# Substitutions in a minibinder against a Yippee domain protein

The target is a Yippee domain-containing protein from the plant order Lamiales, and the sequence used here may be a single domain of it. The site combines a stretch of β-strand with neighbouring loops, which carry several nonpolar side chains.

Target sequence: METTTLVRFDQNEDASFYLCRQCKTHVALQQELLHKIVHNHHGLFNNMVNVALGQNYAVVTDQITATASCINCNSNFGAKFISLKFETPAIKAGRFMIDMTNLLLWKGNRLVYAHTEEPVQNA

Starting minibinder, 91 residues: MDPIDKAYEEIKKKYPMSKNQKDQLYEAYGDLKIAKRDGELESYVEMLLNISDEELIEQIEPGVELSEEERRKIAKILKEMAKAVREKENQ

The two are predicted to dock like this:
Amino acid sequence: METTTLVRFDQNEDASFYLCRQCKTHVALQQELLHKIVHNHHGLFNNMVNVALGQNYAVVTDQITATASCINCNSNFGAKFISLKFETPAIKAGRFMIDMTNLLLWKGNRLVYAHTEEPVQNA
Amino acid sequence: MDPIDKAYEEIKKKYPMSKNQKDQLYEAYGDLKIAKRDGELESYVEMLLNISDEELIEQIEPGVELSEEERRKIAKILKEMAKAVREKENQ
């Protein structure tokens, strides 16, 4: 049996969620964002949907990550932590470190760029 | 206002800090909020208060431009923040 539909969030006025900037595929509810990292515009996400994982690769000696990309358009978002020697409250296996410049945010009634929250001009 | 938010604002006002030190405080604030979300706040606060200043300094991100004196100061401020969080959580 095959379960192959993309996840879609309800676009009501109470909903806020992130989308792929390139193709607008829904990728995470707003509450999945745990923390924004100010100096590099990355966000730490607890969970995401409609994300494809690339091949695992080592970062430094004992950290294994996988590239995370849009399942629909292959736009590169960042990485998922697969295995970690040392976990912090924020950095745990299964979580995503995402370049938020590659995301949009639906804020109940408008679409904004995820990292600045400025309105999308071409919408 | 959440007790961690109150502690963070109190510490920001109390201690003059460089921009890079403020960024480190913000990261610690994020860690504390996530630890609380995950039910790990008390154990994480205990760890912060019990490790040596030297060990805490080593955990500060190496790529951030901080002098050794700035690193020592932010490590002490981070411990003060952990104390403030514990205090406000117990009120």

The binder initially engages mainly through helix 2. Its Y26 lies against target H35 and V38, and its E27 hydrogen-bonds to H35. Binder D31, I34 and A35 gather around target P89, joined by Y44 from helix 3. Binder D38 and E40 form salt bridges with target R95 and K92, respectively.

All structures and binding effects here are computed rather than measured, so they may be mistaken. Each design is made from the current lead and compared with it, beginning with the starting sequence.

## E27D and D38N

Combining E27D and D38N in helix 2 is predicted to be deleterious. The variant cannot be placed reliably on the target, so its contacts are unknown. The shorter aspartate may fail to reach target H35, and neutral asparagine cannot keep the salt bridge to target R95, but either substitution could be responsible.

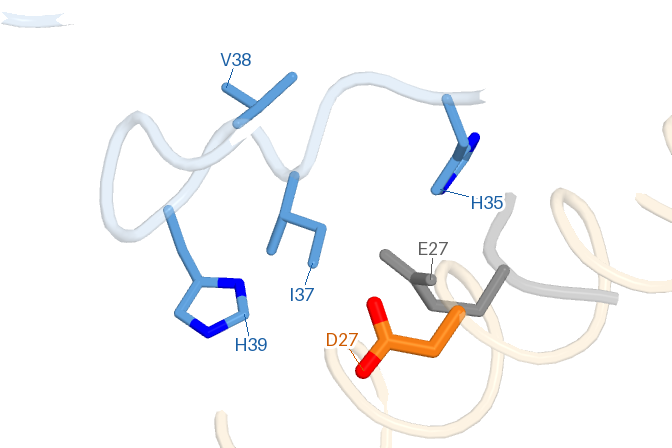
E27D near target H35, I37, V38 and H39, with the old side chain gray, the new one orange and target residues blue. Each close-up shows one of several predicted models, with close polar atoms joined by dashes; the description keeps to bonds found in a majority of the models.

## D31K and D38Q

With D31K and D38Q, predicted affinity decreases sharply. Lysine reverses the charge beside target P89, and glutamine removes the charge that pairs with target R95. Helix 2 may need one or both carboxylates, although there is no dependable model of the new complex to check.

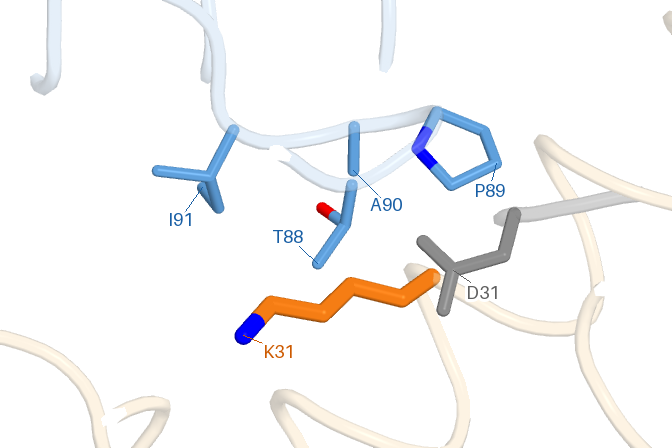
D31K beside target T88, P89, A90 and I91.

## R37D and D38E

The pair R37D and D38E is predicted to be deleterious. Binder R37 rests on target L34 near the positive charge of target R95, so an acid here could in principle relieve repulsion. The binding mode becomes uncertain, however. Losing arginine's long packing surface, or lengthening the salt-bridging residue next door, may outweigh any relief.

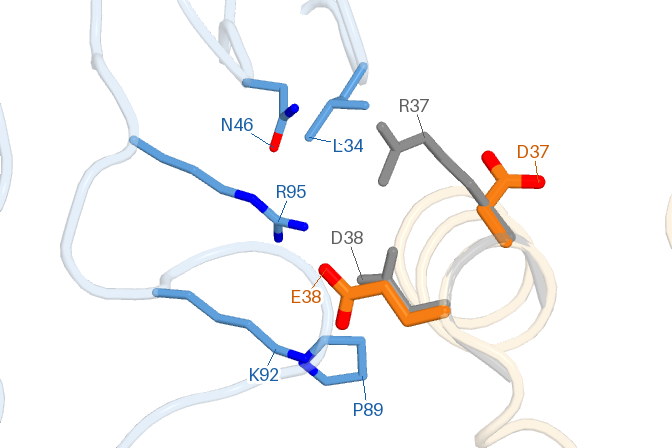
R37D and D38E, overlaid on the earlier design's pose, with target L34, N46, P89, K92 and R95.

## Y26M and D31M

Predicted affinity decreases with Y26M and D31M, and the starting sequence remains the current lead. Flexible, nonpolar methionines replace the ring against target H35 and V38 and the carboxylate beside target P89. No convincing arrangement emerges, which suggests that hydrophobicity alone is insufficient for at least one of these positions.

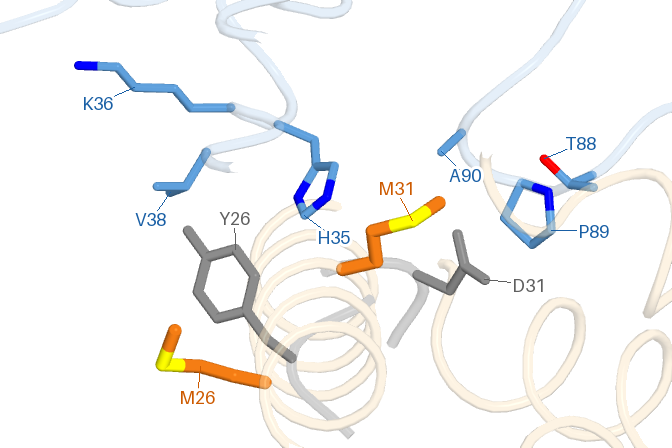
Y26M and D31M among target H35, K36, V38, T88, P89 and A90.

## Y26H and I34V

Together, Y26H and I34V are predicted to be strongly beneficial, and this design becomes the current lead. Where tyrosine lay against target H35 and V38, histidine hydrogen-bonds to the backbone of target K36 and V38 and contacts I37 and V38. Imidazole can both donate and accept hydrogen bonds, which plausibly suits exposed backbone. Valine, one carbon smaller than isoleucine, keeps the contacts with target L34, P89 and A90.

Binder D31 also gains hydrogen bonds to target T88 and the backbone of A90, while binder D38 loses its salt bridge to target R95. The helix seems better seated, though the credit cannot be divided between the substitutions.

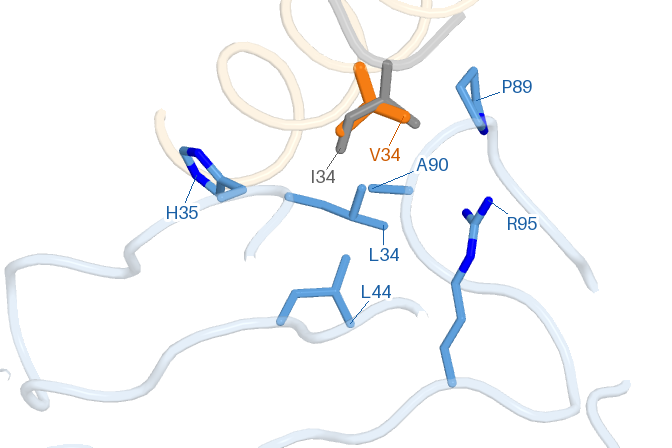
I34V with target L34, H35, L44, P89, A90 and R95.

## Q59R

Q59R, in helix 4, increases predicted affinity and is carried forward. Both glutamine and arginine lie against target F86. A guanidinium group can interact favorably with an aromatic face, so a cation–π effect is possible, but the unchanged contact does not establish it.

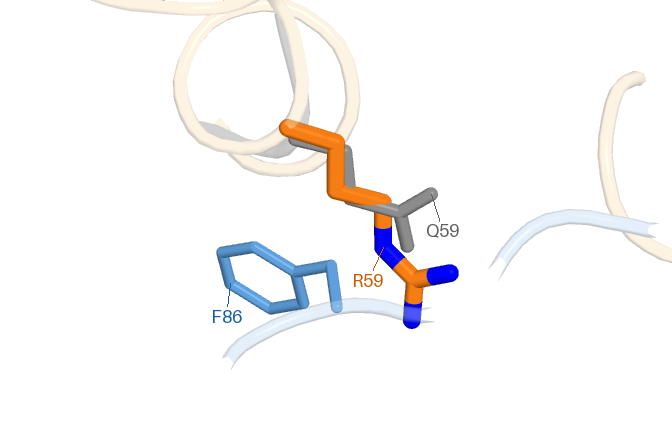
Q59R next to target F86.

## A35N and P62N

A35N in helix 2, made with P62N in the loop after helix 4, is predicted to be strongly deleterious. In the current lead, the alanine touches target P89 and the proline touches target T61. Polar amides may suit these packing roles poorly, but the variant's placement is too uncertain to show what either does.

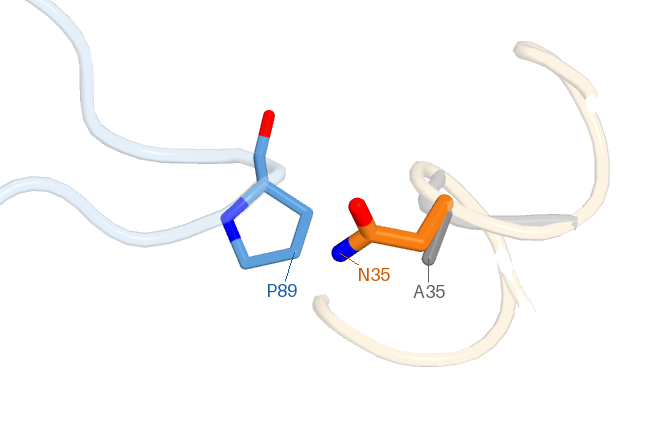
A35N, superimposed on the earlier design's pose, beside target P89.

## E27H and E61F

With E27H and E61F, predicted affinity increases, and both enter the current lead. By this stage binder E27 has no persistent target contact, whereas histidine settles against target I37. Binder position 61, in the loop, makes no stable contact as either glutamate or phenylalanine. The new packing is the visible explanation, although a contribution from E61F cannot be excluded.

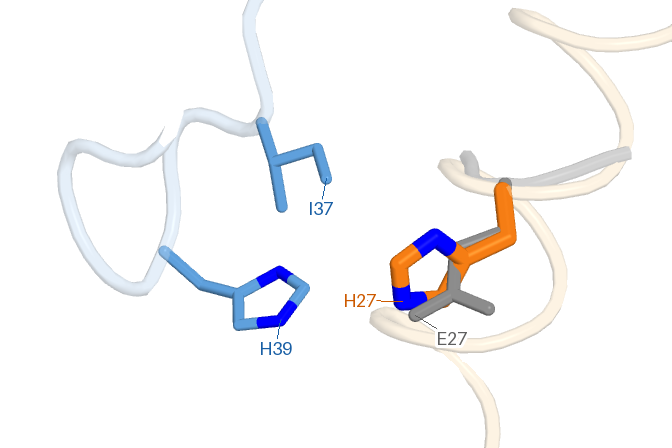
E27H alongside target I37 and H39.

## A35N

On its own, A35N sharply decreases predicted affinity, so it needs no help from P62N to do harm. Alanine's methyl group sits against the ring of target P89, and with asparagine no well-defined complex is obtained. The likely reading is that this spot cannot accommodate a larger, polar side chain.

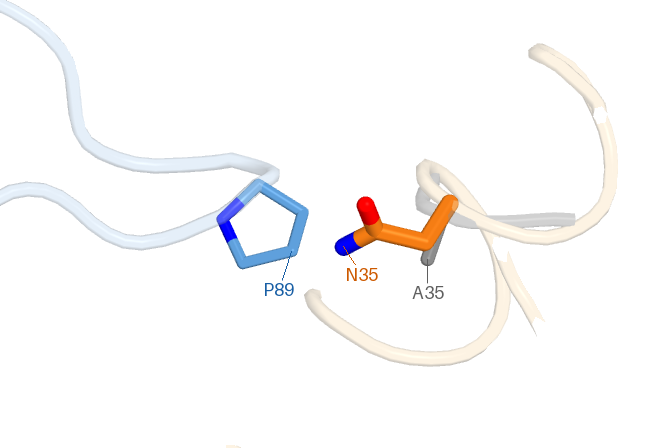
The single substitution A35N, laid onto the earlier design's pose, with target P89.

## H27D and P62G

The design carrying H27D and P62G is predicted to be deleterious. Histidine's packing against target I37 gives way to an aspartate that only grazes I37 and H39, although binder H26 picks up contact with target H39. Binder position 62 brushes target V60 and T61 before and after, but loses its faint contact with Q63 and F86. Poorer packing or a more flexible glycine loop could each account for the result.

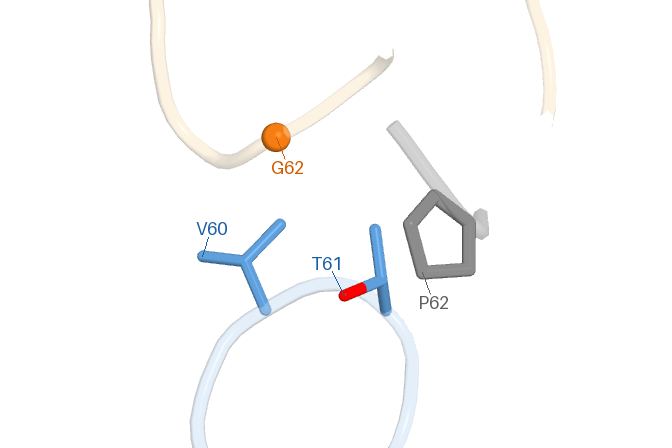
P62G near target V60 and T61, with the old binder overlaid on the new pose.

## H27Q and D31F

Predicted affinity decreases steeply with H27Q and D31F. Glutamine only skims target I37, where histidine was seated. Phenylalanine reaches target A90 and I91 but cannot make aspartate's hydrogen bonds to T88 and the A90 backbone.

The binder shifts, and its H26 loses the bonds to the backbone of target K36 and V38. Salt bridges form from binder D38 and E40 to target R95 and K92, but apparently do not compensate.

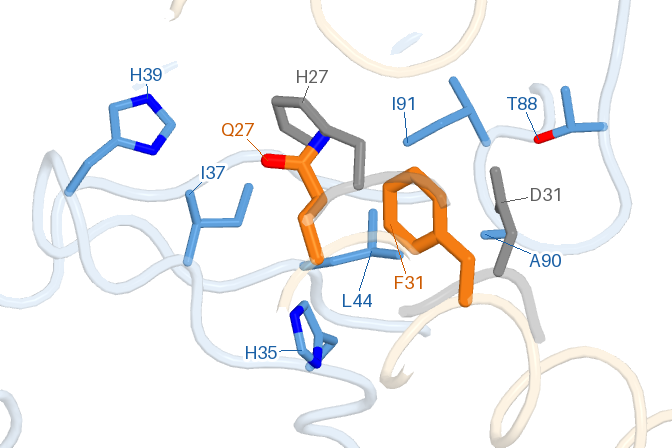
H27Q and D31F with target H35, I37, H39, L44, T88, A90 and I91.

## E10I

E10I, in helix 1, is predicted to be beneficial and joins the current lead. Neither side chain has a lasting contact with the target, so direct interactions do not explain this. Elsewhere, binder F61 now meets target F81, perhaps because the binder's own packing adjusts.

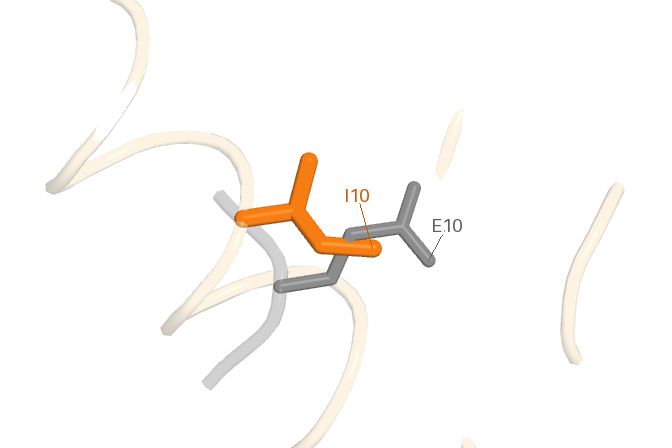
E10I, with no target residue near enough to be drawn.

## V34Y and Y44Q

Introducing V34Y and Y44Q causes a large decrease in predicted affinity. In the current lead, the valine fits against target P89 and A90, and the helix 3 tyrosine also covers P89. The variant has no trustworthy bound model. A bulky ring at position 34 may crowd the target loop, while glutamine at 44 may cover the proline less well.

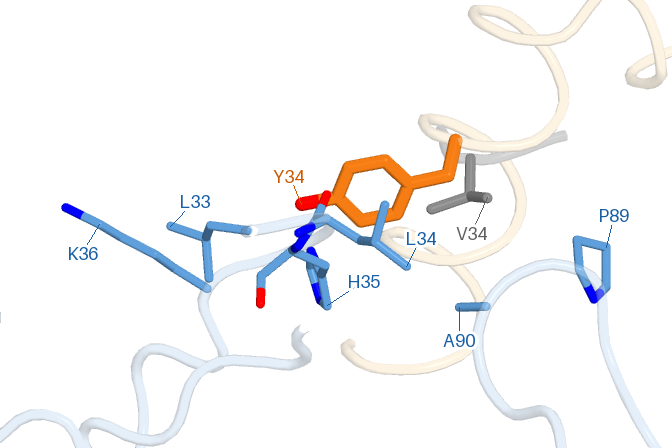
V34Y, placed on the earlier design's pose, with target L33, L34, H35, K36, P89 and A90.

## D23M and G30K

D23M and G30K, both in helix 2, are together predicted to be strongly deleterious. Methionine retains only a trace of aspartate's contact with target H39. Lysine presses on target H35, which glycine hardly reached, and binder H26 loses its hydrogen bonds to the backbone of target K36 and V38. A long side chain at position 30 may hold the helix away from the strand, though G30K is not tested alone.

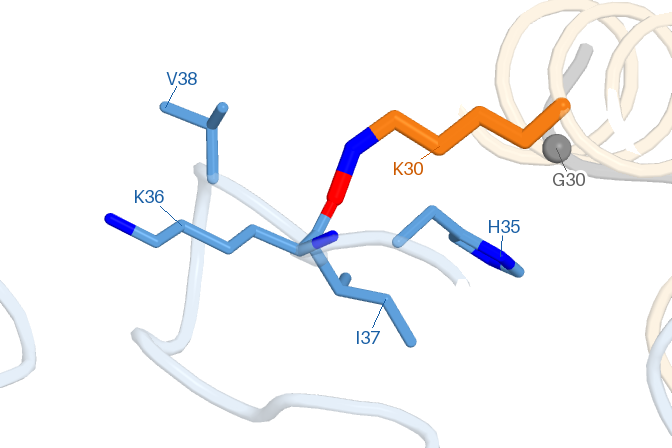
G30K beside target H35, K36, I37 and V38.

## V34T

With V34T, predicted affinity decreases greatly. Threonine is close to valine in shape and keeps the contacts with target P89 and A90, and binder R37 even gains a hydrogen bond to the backbone of target L34. The contacts alone therefore do not explain the loss. A plausible cause is the cost of stripping water from a hydroxyl group and setting it against a nonpolar surface.

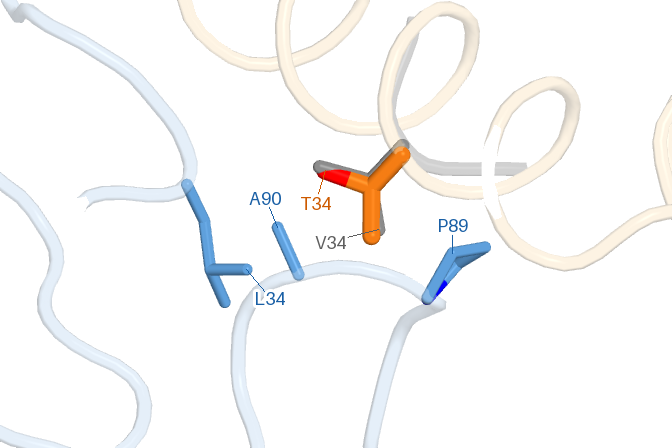
V34T with target L34, P89 and A90.

## D31W

The substitution D31W is predicted to be strongly deleterious. Tryptophan contacts target H35, A90 and I91, but aspartate's hydrogen bonds to T88 and A90 disappear. As in the design containing D31F, the binder moves and its H26 lets go of the target backbone. Here a single substitution is sufficient, suggesting that D31 helps position the whole helix.

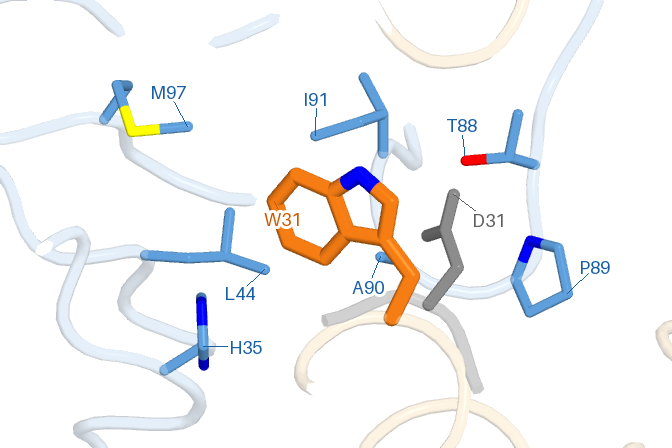
D31W among target H35, L44, T88, P89, A90, I91 and M97.

## The final design: E10I, Y26H, E27H, I34V, Q59R and E61F

The best design overall is the lead established with E10I. Its predicted affinity is far higher than that of the starting binder, and its interface is modelled with confidence.

Final sequence: MDPIDKAYEIIKKKYPMSKNQKDQLHHAYGDLKVAKRDGELESYVEMLLNISDEELIERIFPGVELSEEERRKIAKILKEMAKAVREKENQ

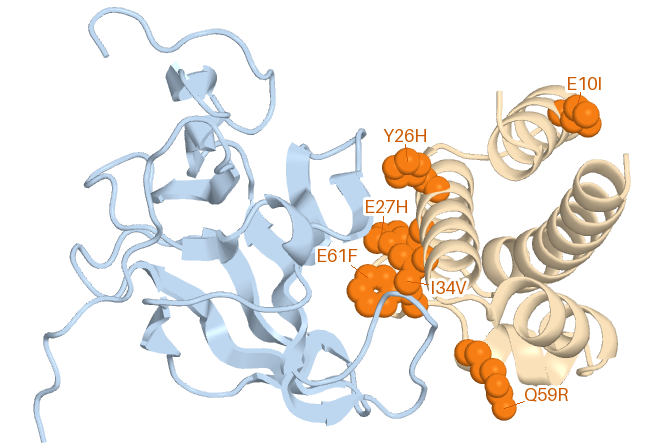
The whole final complex, with the target pale blue, the binder pale orange and side chains that differ from the start as orange spheres.

## What this target wants from a binder

The predictions favor a helix anchored to both the target's strand and its T88–A90 loop. Histidine at binder position 26 bonds to the backbone of target K36 and V38, and aspartate at 31 bonds to target T88 and the A90 backbone. Against target P89, compact nonpolar residues are favored, namely binder V34 and A35, with Y44 alongside. Binder H27 adds packing on target I37, although its effect is never isolated.

At the periphery, the models prefer arginine at binder position 59 against target F86, and they place binder F61 against target F81 and I91. Isoleucine at binder position 10 appears to help indirectly.

The predictions argue against large aromatics at binder position 31, polar side chains at 34 or 35 and, less certainly, added bulk at 30 or 34. They also discourage trading the hydrogen bonds of binder H26 and D31 for salt bridges at the rim, since the designs that make this exchange have much lower predicted affinity.